User: Which surface does this antibody Fv cover on its target, a bacteriocin from Eubacteriales?

Target sequence: MNGMEKMTKKEMEMVTGGKCNSDYGYFFCCPANADDMVATIKNLMNSGQKDKASRYIQFCYEVCGY

Starting Fv: VH: QVQLVESGGGLVKPGGSLRLSCAASGFTLSDVSTSWVRQAPGKGLEWVGRIRSKAFGGTTDYAAPVKGRFTFSRDDSKNTLYLQMSSLKTEDTALYYCTTHPIGYGDRVTLSQYWGQGTLVTVSS VL: DIQMTQSPSSLSASVGDRVTITCRASQSIGTSLNWYQQKPGKAPKFLIYAARYLAGGVPSRFRGSGSGTDFTLTISSLQPEDFATYYCQQTKSVPYTFGQGTKVEIK

Predicted starting complex, target first:
Amino acid sequence: MNGMEKMTKKEMEMVTGGKCNSDYGYFFCCPANADDMVATIKNLMNSGQKDKASRYIQFCYEVCGY
Amino acid sequence: QVQLVESGGGLVKPGGSLRLSCAASGFTLSDVSTSWVRQAPGKGLEWVGRIRSKAFGGTTDYAAPVKGRFTFSRDDSKNTLYLQMSSLKTEDTALYYCTTHPIGYGDRVTLSQYWGQGTLVTVSS
Amino acid sequence: DIQMTQSPSSLSASVGDRVTITCRASQSIGTSLNWYQQKPGKAPKFLIYAARYLAGGVPSRFRGSGSGTDFTLTISSLQPEDFATYYCQQTKSVPYTFGQGTKVEIK
């Protein structure tokens, strides 16, 4: 399956309509709304990815305006 | 356990200077954005400014009434935030709180925000 | 700057009452709104974030709603420990302004 080509930061921002950033040790894109933000936090925490969740929260507040 | 403790408040004359401290324990202060919020006696909450996390270069923003007179800084080795105040006015009289922006801590999927107990600054002749 | 206006400025209510506090922003802030509870002599307590999500440890009788410019905080059954002053704060853009507060007094 070759339909999952790498997308650039700029292409992801165009597709998602949101800002994306890799400065937090992970590649994150701004959630479309608060519900998506909360769902993402829950998914990360429930999968044991506490560091990634912590950095995602800071990204949302620092970059996305939440 | 997470704690913020403010200190350095006191009585100062108009035109004077004072440095407030906010010492953090139980988490790394430079990993989060923090704010100063003040409350004049008998009045509501007023946002004073914020300092961004280290990942965002520690950049600062200030409310208009304090811009140019107040400066935030952080000493990562002491896990402490500072508020340097100068050219103080009587209207700067307030209880000054430091607070984190919303954070996830421990195993929780919900957010918390921590506040110190405040330090009182009185600017009076 | 975004102005935040709370209503009412104060209210009195009995234990068990449903209490509603409103907050209006001078321009759209999406859902970038926090609610705080403050008791006399204490630091503010983080209550609700992103307009409707309960902060850690907050009882389910508290409910936030709204988006854009009009927001509400509802306490479904007022308890003695809920008498306090409540503040909204917009977090959309600096300066992160607060509403003037709503004092809830228990009869």

Reply: It covers a mostly helical face, with exposed hydrophobic side chains flanked by charged ones, plus the C-terminal tail. Structures and binding outcomes here all come from prediction, not measurement. Binder residues carry H: or L: for heavy or light chain, target residues have no prefix, and numbering is sequential along each chain.

CDR-H3 lies against K42, M45, I57 and Y61, with H:D107 pairing with K50. The other heavy loops gather around E62, while the light chain reaches D35, V38, G65 and Y66.

User: What does a step combining H:R108P, H:V109F, H:Q113N and L:T31Y do?

Reply: It underperforms the start in silico and is dropped. H:V109 originally rests against K42 and M45, while the other three hardly engage the target. Phenylalanine may be too bulky there, but the variant has no reliable pose to confirm that.

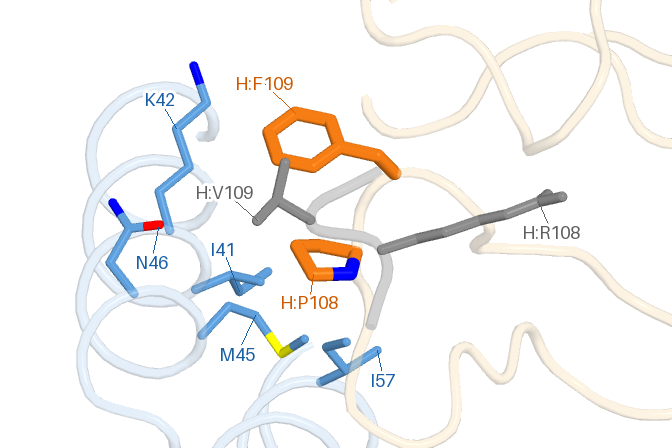
H:V109F and H:R108P near K42, M45 and I57, with old side chains gray, new ones orange and target residues blue. These views use one predicted model apiece and draw its polar contacts as dashes; some don't hold up in repeat predictions, and the text doesn't count them.

User: How about H:S33T with L:Y53R?

Reply: The pair is predicted to destabilize the complex. In the start, H:S33 hydrogen-bonds to E62, and L:Y53 lies over A34, D35 and V38 while hydrogen-bonding to D35. The new contacts are uncertain, though arginine plausibly covers this helix less well than a flat ring.

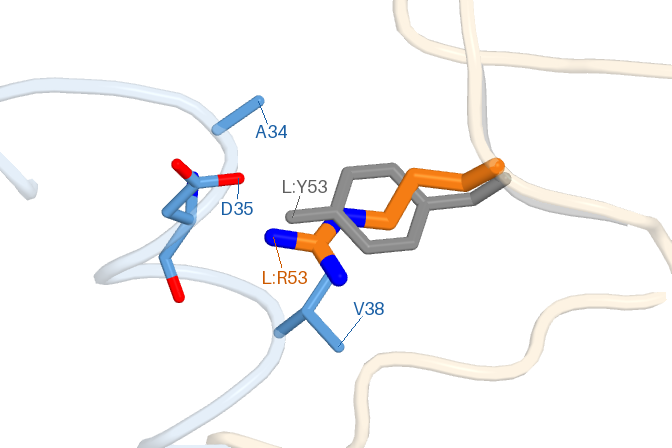
L:Y53R laid onto the earlier pose, beside A34, D35 and V38.

User: And H:V32Y with L:S32N?

Reply: This underperforms in silico, leaving the start as the running best. H:V32 touches Q58, and L:S32 hydrogen-bonds to the G65 backbone. Both replacements are larger and may crowd these sites, but the variant cannot be placed with confidence.

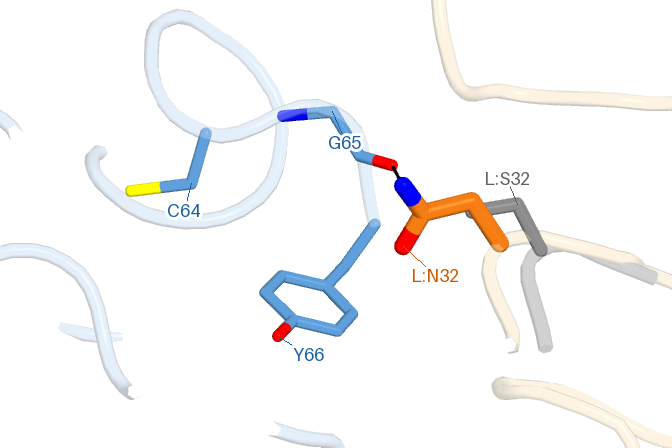
L:S32N beside C64, G65 and Y66.

User: What comes of H:S53I, H:G104I, H:R108Y and L:K92M?

Reply: Together they are predicted to stabilize the complex, and all four carry forward. Where glycine only grazes I57, H:I104 reaches M45, A53 and I57. H:I53 contacts Y24 and E62, with a backbone hydrogen bond to the latter, while H:Y108 and L:M92 stay peripheral. Elsewhere, H:P102 gains a backbone hydrogen bond to Q58, and L:Y53 loses its packing against D35. Covering the hydrophobic patch with H:I104 is a plausible source of the gain, though no replacement is isolated.

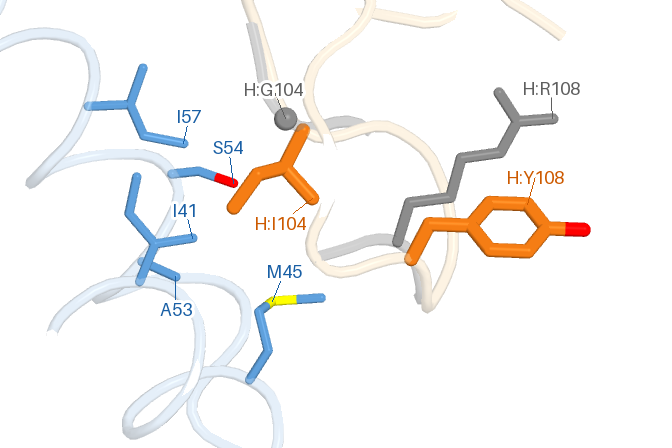
H:G104I and H:R108Y near I41, M45, A53 and I57.

User: From there, what about H:I53L and L:Y49K?

Reply: They underperform the running best in silico by a wide margin. Leucine reshapes the side chain lying against Y24 and E62, and lysine puts charge at a framework position that skims V38 and Y61. With no dependable pose, either could be responsible.

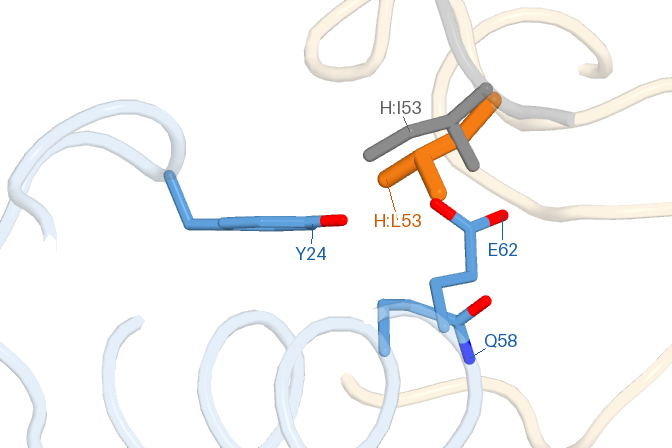
H:I53L laid onto the earlier pose, near Y24, Q58 and E62.

User: How do H:I104L and H:L111Y fare?

Reply: They are predicted to destabilize the complex greatly. Both original residues meet I57, with H:I104 also covering M45 and A53. The new arrangement is unresolved, but the result suggests that this patch needs a particular shape as well as hydrophobicity.

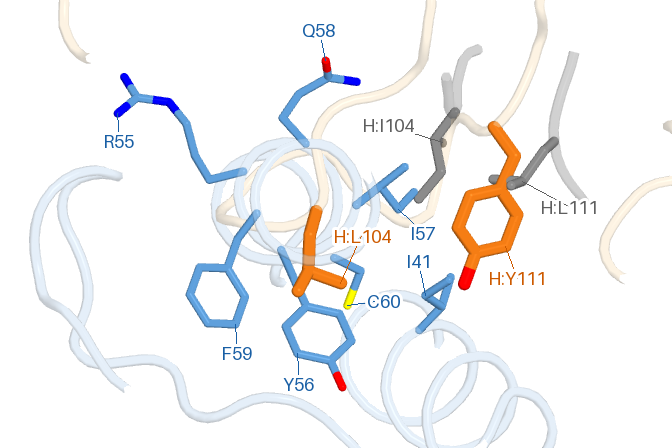
H:I104L and H:L111Y laid onto the earlier pose, near I41, I57 and Q58.

User: What of H:I104V, H:L111N, L:R52E and L:T91P?

Reply: In silico, this step underperforms severely. No trustworthy pose emerges, so the reasons are inferred. The heavy replacements offer I57 less hydrophobic surface, glutamate puts like charge where L:R52 forms a salt bridge with D35, and proline cannot donate the hydrogen bond that L:T91 makes to the Y66 backbone.

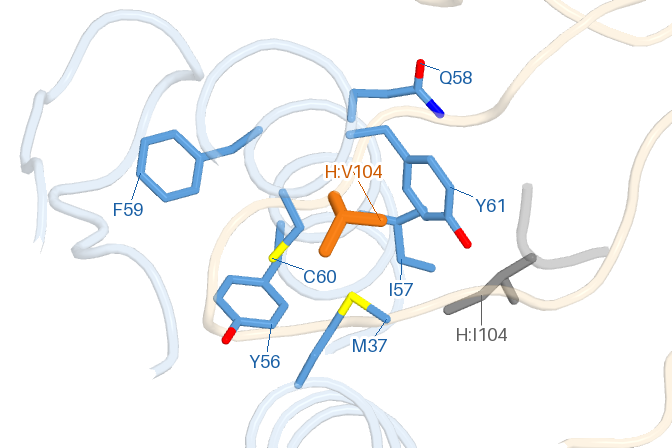
H:I104V laid onto the earlier pose, near M37, I57 and Y61.

User: And H:V109I with L:Y53R?

Reply: This pair is predicted to destabilize the complex strongly. Isoleucine adds bulk at the position facing K42 and M45, and arginine removes the tyrosine that bonds to D35 and covers V38. The new geometry is uncertain. Both steps containing L:Y53R lose ground, although neither tests it alone.

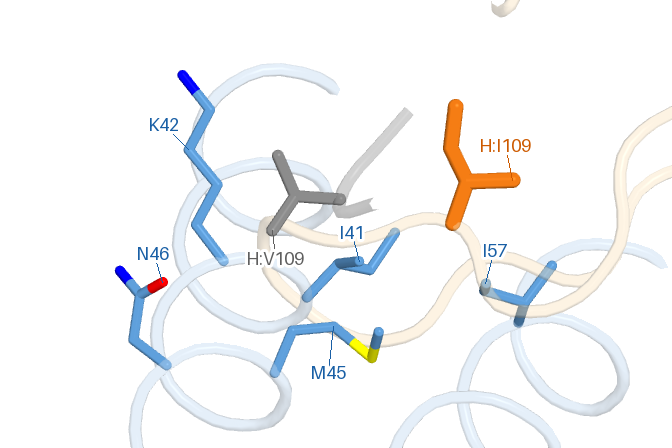
H:V109I laid onto the earlier pose, beside K42, M45 and N46.

User: What happens with L:R52H and L:M92Y?

Reply: The variant underperforms in silico. L:H52 hydrogen-bonds to D35 in place of arginine's salt bridge, while L:Y92, like methionine, only brushes G65. Histidine is mostly neutral, so the lost charge pairing is the likelier cost.

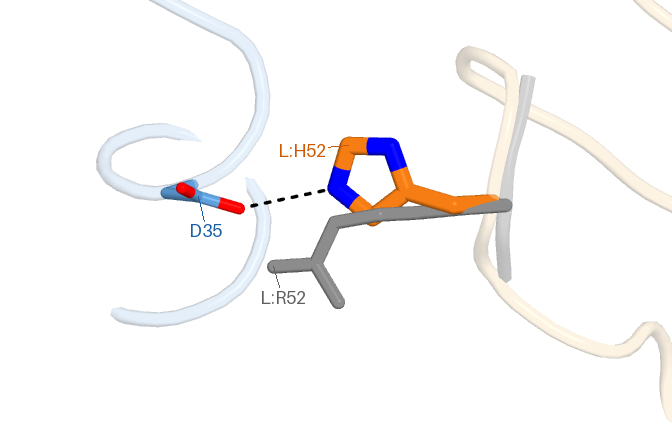
L:R52H next to D35.

User: How does H:I53S with H:V109T compare?

Reply: It outperforms in silico and becomes the running best. The restored H:S53 gives up isoleucine's contacts with Y24 and E62 and hydrogen-bonds to Q58. H:T109 keeps valine's contacts with K42 and M45, and its similar size with added polarity may suit a spot beside lysine. Elsewhere, H:R50 and H:R52 gain salt bridges with E62 and H:F56 meets Q58, while H:P102 loses its backbone bond to Q58. The benefit may come from this wider rearrangement.

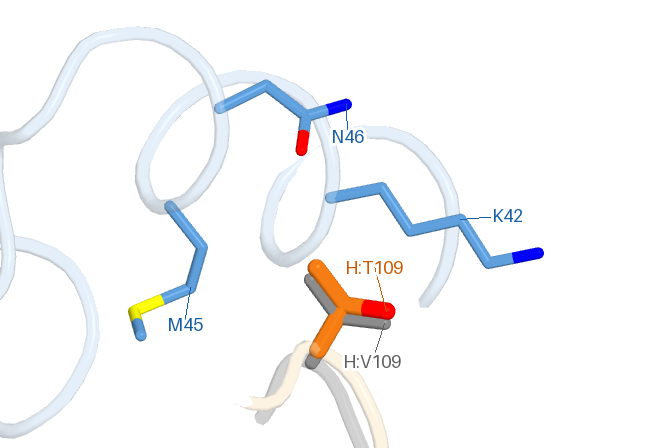
H:V109T beside K42, M45 and N46.

User: What do H:Y108F and L:Y53V do to that design?

Reply: They are predicted to destabilize the complex substantially. Either ring at H:108 scarcely reaches M45. L:V53, however, keeps only V38, losing tyrosine's contact with A34 and its packing and hydrogen bond with D35. Both salt bridges to E62 also vanish, despite new hydrogen bonds there from H:S53. The light-chain replacement seems the likelier cause.

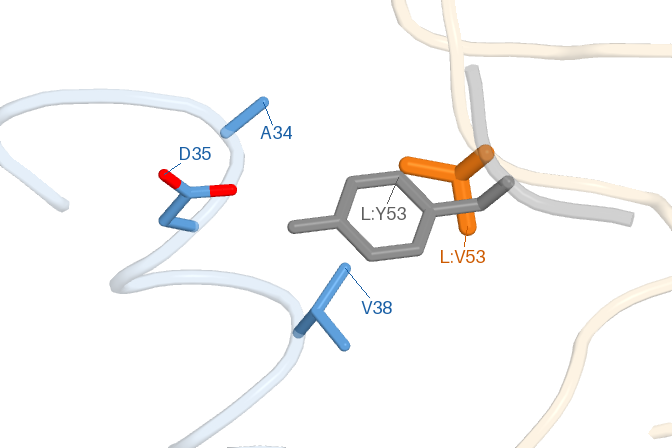
L:Y53V beside A34, D35 and V38.

User: And H:P102L with H:T109I?

Reply: That combination underperforms in silico. H:L102 exchanges proline's contact with Y61 for a backbone hydrogen bond to Q58, while H:I109 still meets K42 and M45. H:S33 picks up Y61, but both salt bridges to E62 disappear, which may outweigh the new contacts.

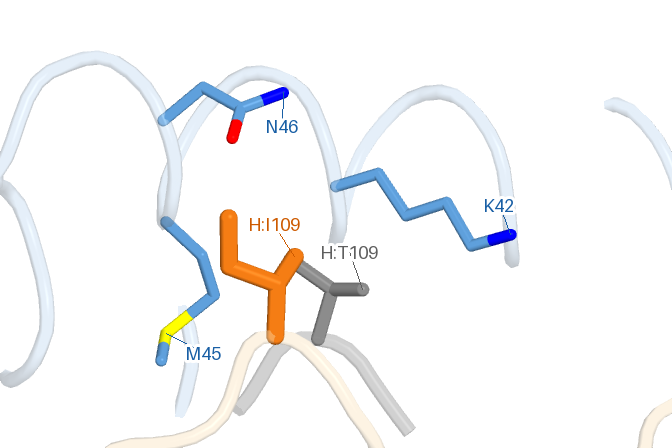
H:T109I beside K42, M45 and N46.

User: What about H:R52L and L:A50L?

Reply: This step is predicted to stabilize the complex, so both replacements join the running best. Alanine hardly reaches A34 and M37, whereas L:L50 nestles against both and Y66. H:L52 still touches E62 without a salt bridge, and H:R50 keeps its own. H:I104 loses contact with I41. Filling the hydrophobic space near M37 plausibly more than repays these losses.

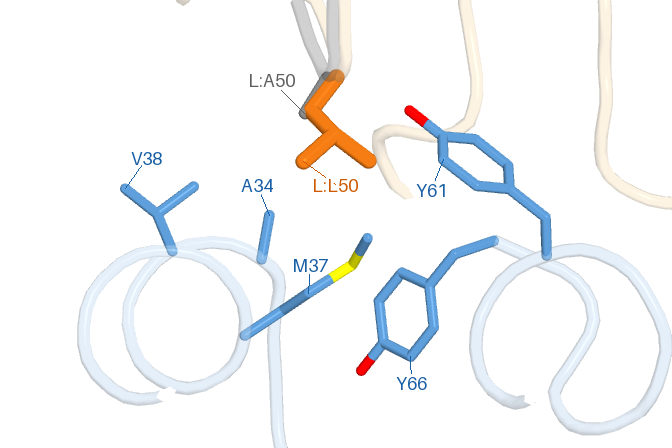
L:A50L among A34, M37, V38, Y61 and Y66.

User: How do H:F56I, H:P102S, L:S32A and L:L50F perform?

Reply: They underperform heavily in silico. In the running best, H:F56 spans Y24, R55, Q58, F59 and V63, H:P102 meets Y61, L:S32 bonds to the G65 and Y66 backbone, and L:L50 sits by M37. Losing serine's hydroxyl or overfilling leucine's site could hurt, but no credible pose is available to separate the causes.

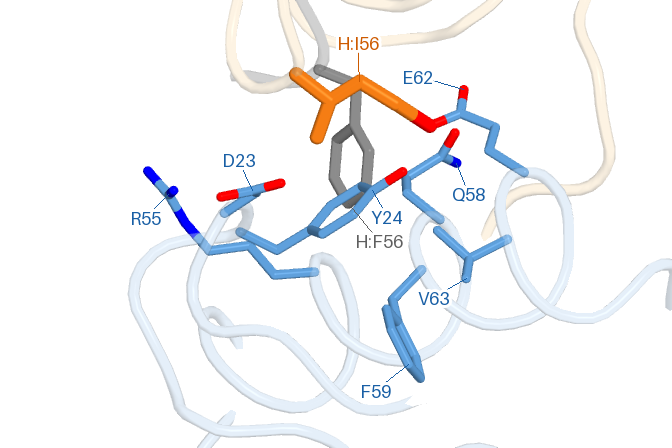
H:F56I near Y24, R55, Q58, F59 and V63.

User: What follows from H:L52R, H:I104D, H:T109F and L:L50A?

Reply: The set is predicted to destabilize the complex sharply. H:R52 recovers its salt bridge with E62, but H:D104 loses I57 and puts charge against M45. H:F109 loses M45 and only skims K42, and L:A50 gives up leucine's packing on A34, M37 and Y66. The restored charge pair apparently cannot offset so much lost hydrophobic contact.

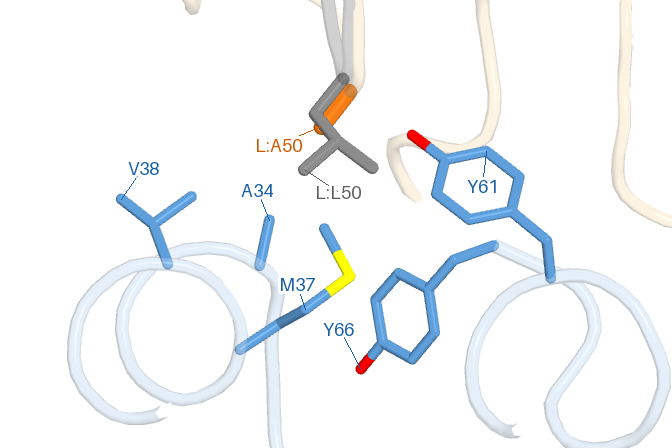
L:L50A among A34, M37, V38, Y61 and Y66.

User: And H:L52F, H:F56M, H:Y108F and L:L50I?

Reply: These underperform the running best in silico. H:F52 still meets E62, and H:F108 remains marginal. H:M56 keeps Y24 and V63 and adds E62, but leaves R55, Q58 and F59, while H:D31 and H:S53 lose their bonds to Q58. L:I50 retains only M37, and H:L111 loses Y61. Isoleucine's branching may fit less well than leucine's, though its share of the loss is unknown.

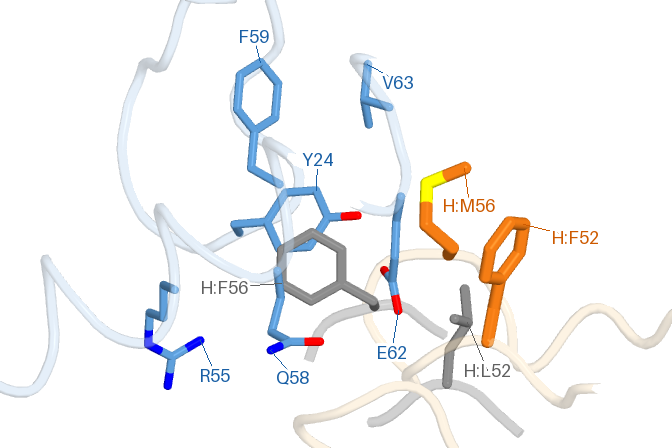
H:F56M and H:L52F near Y24, Q58, E62 and V63.

User: What do H:F56G and H:Y108Q give?

Reply: The variant performs about equally in silico, and the running best stays. H:G56 loses nearly all of the ring's packing, and H:Q108 remains at the fringe of M45. H:D31 and H:S53 release Q58, but H:V32 and H:S33 engage it, and H:S53 gains a backbone bond to E62. These shifts may compensate, suggesting that H:F56 matters less than its broad contact implies.

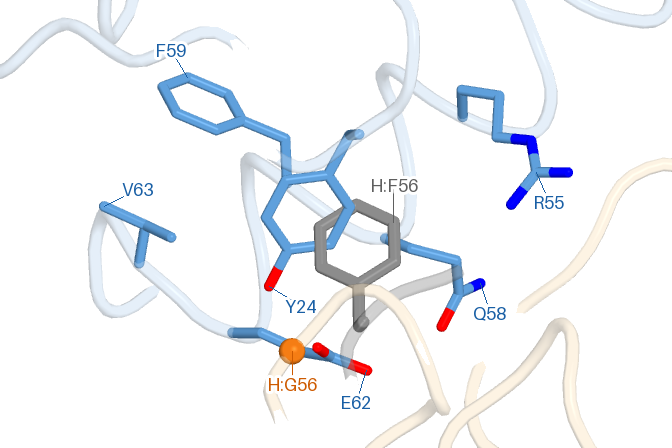
H:F56G near Y24, R55, Q58, F59, E62 and V63.

User: Which design is best overall, and what does this target want from a binder?

Reply: The best comes from the H:R52L and L:A50L step and also carries H:G104I, H:R108Y, H:V109T and L:K92M. It far outperforms the start in silico, with a confidently modelled interface.

Its sequence: VH: QVQLVESGGGLVKPGGSLRLSCAASGFTLSDVSTSWVRQAPGKGLEWVGRILSKAFGGTTDYAAPVKGRFTFSRDDSKNTLYLQMSSLKTEDTALYYCTTHPIIYGDYTTLSQYWGQGTLVTVSS VL: DIQMTQSPSSLSASVGDRVTITCRASQSIGTSLNWYQQKPGKAPKFLIYLARYLAGGVPSRFRGSGSGTDFTLTISSLQPEDFATYYCQQTMSVPYTFGQGTKVEIK

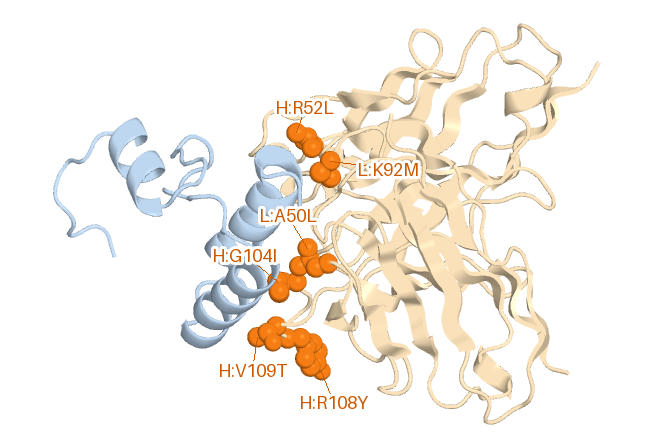
The whole final complex, with the target pale blue, the binder pale orange and side chains that differ from the start as orange spheres.

The predictions favor closely fitting aliphatic side chains on two patches: H:I104 and H:L111 over M45, I57 and Y61, and L:L50 against A34, M37 and Y66. Beside them, they favor H:P102 on Y61 and a compact H:T109 against K42 and M45.

Around this core, they favor complementary charges, with L:R52 at D35, H:R50 at E62 and the unvaried H:D107 at K50. Hydroxyl-bearing residues complete the interface: L:Y53 bonds to D35 while covering V38, and L:S32 and L:T91 hold the tail's backbone.

They disfavor designs with charge at H:104, more bulk at H:109, a different shape at L:50, or the loss of L:R52 or L:Y53, while H:56 and H:108 appear more tolerant. Because every step combines replacements, each single-position preference remains an inference.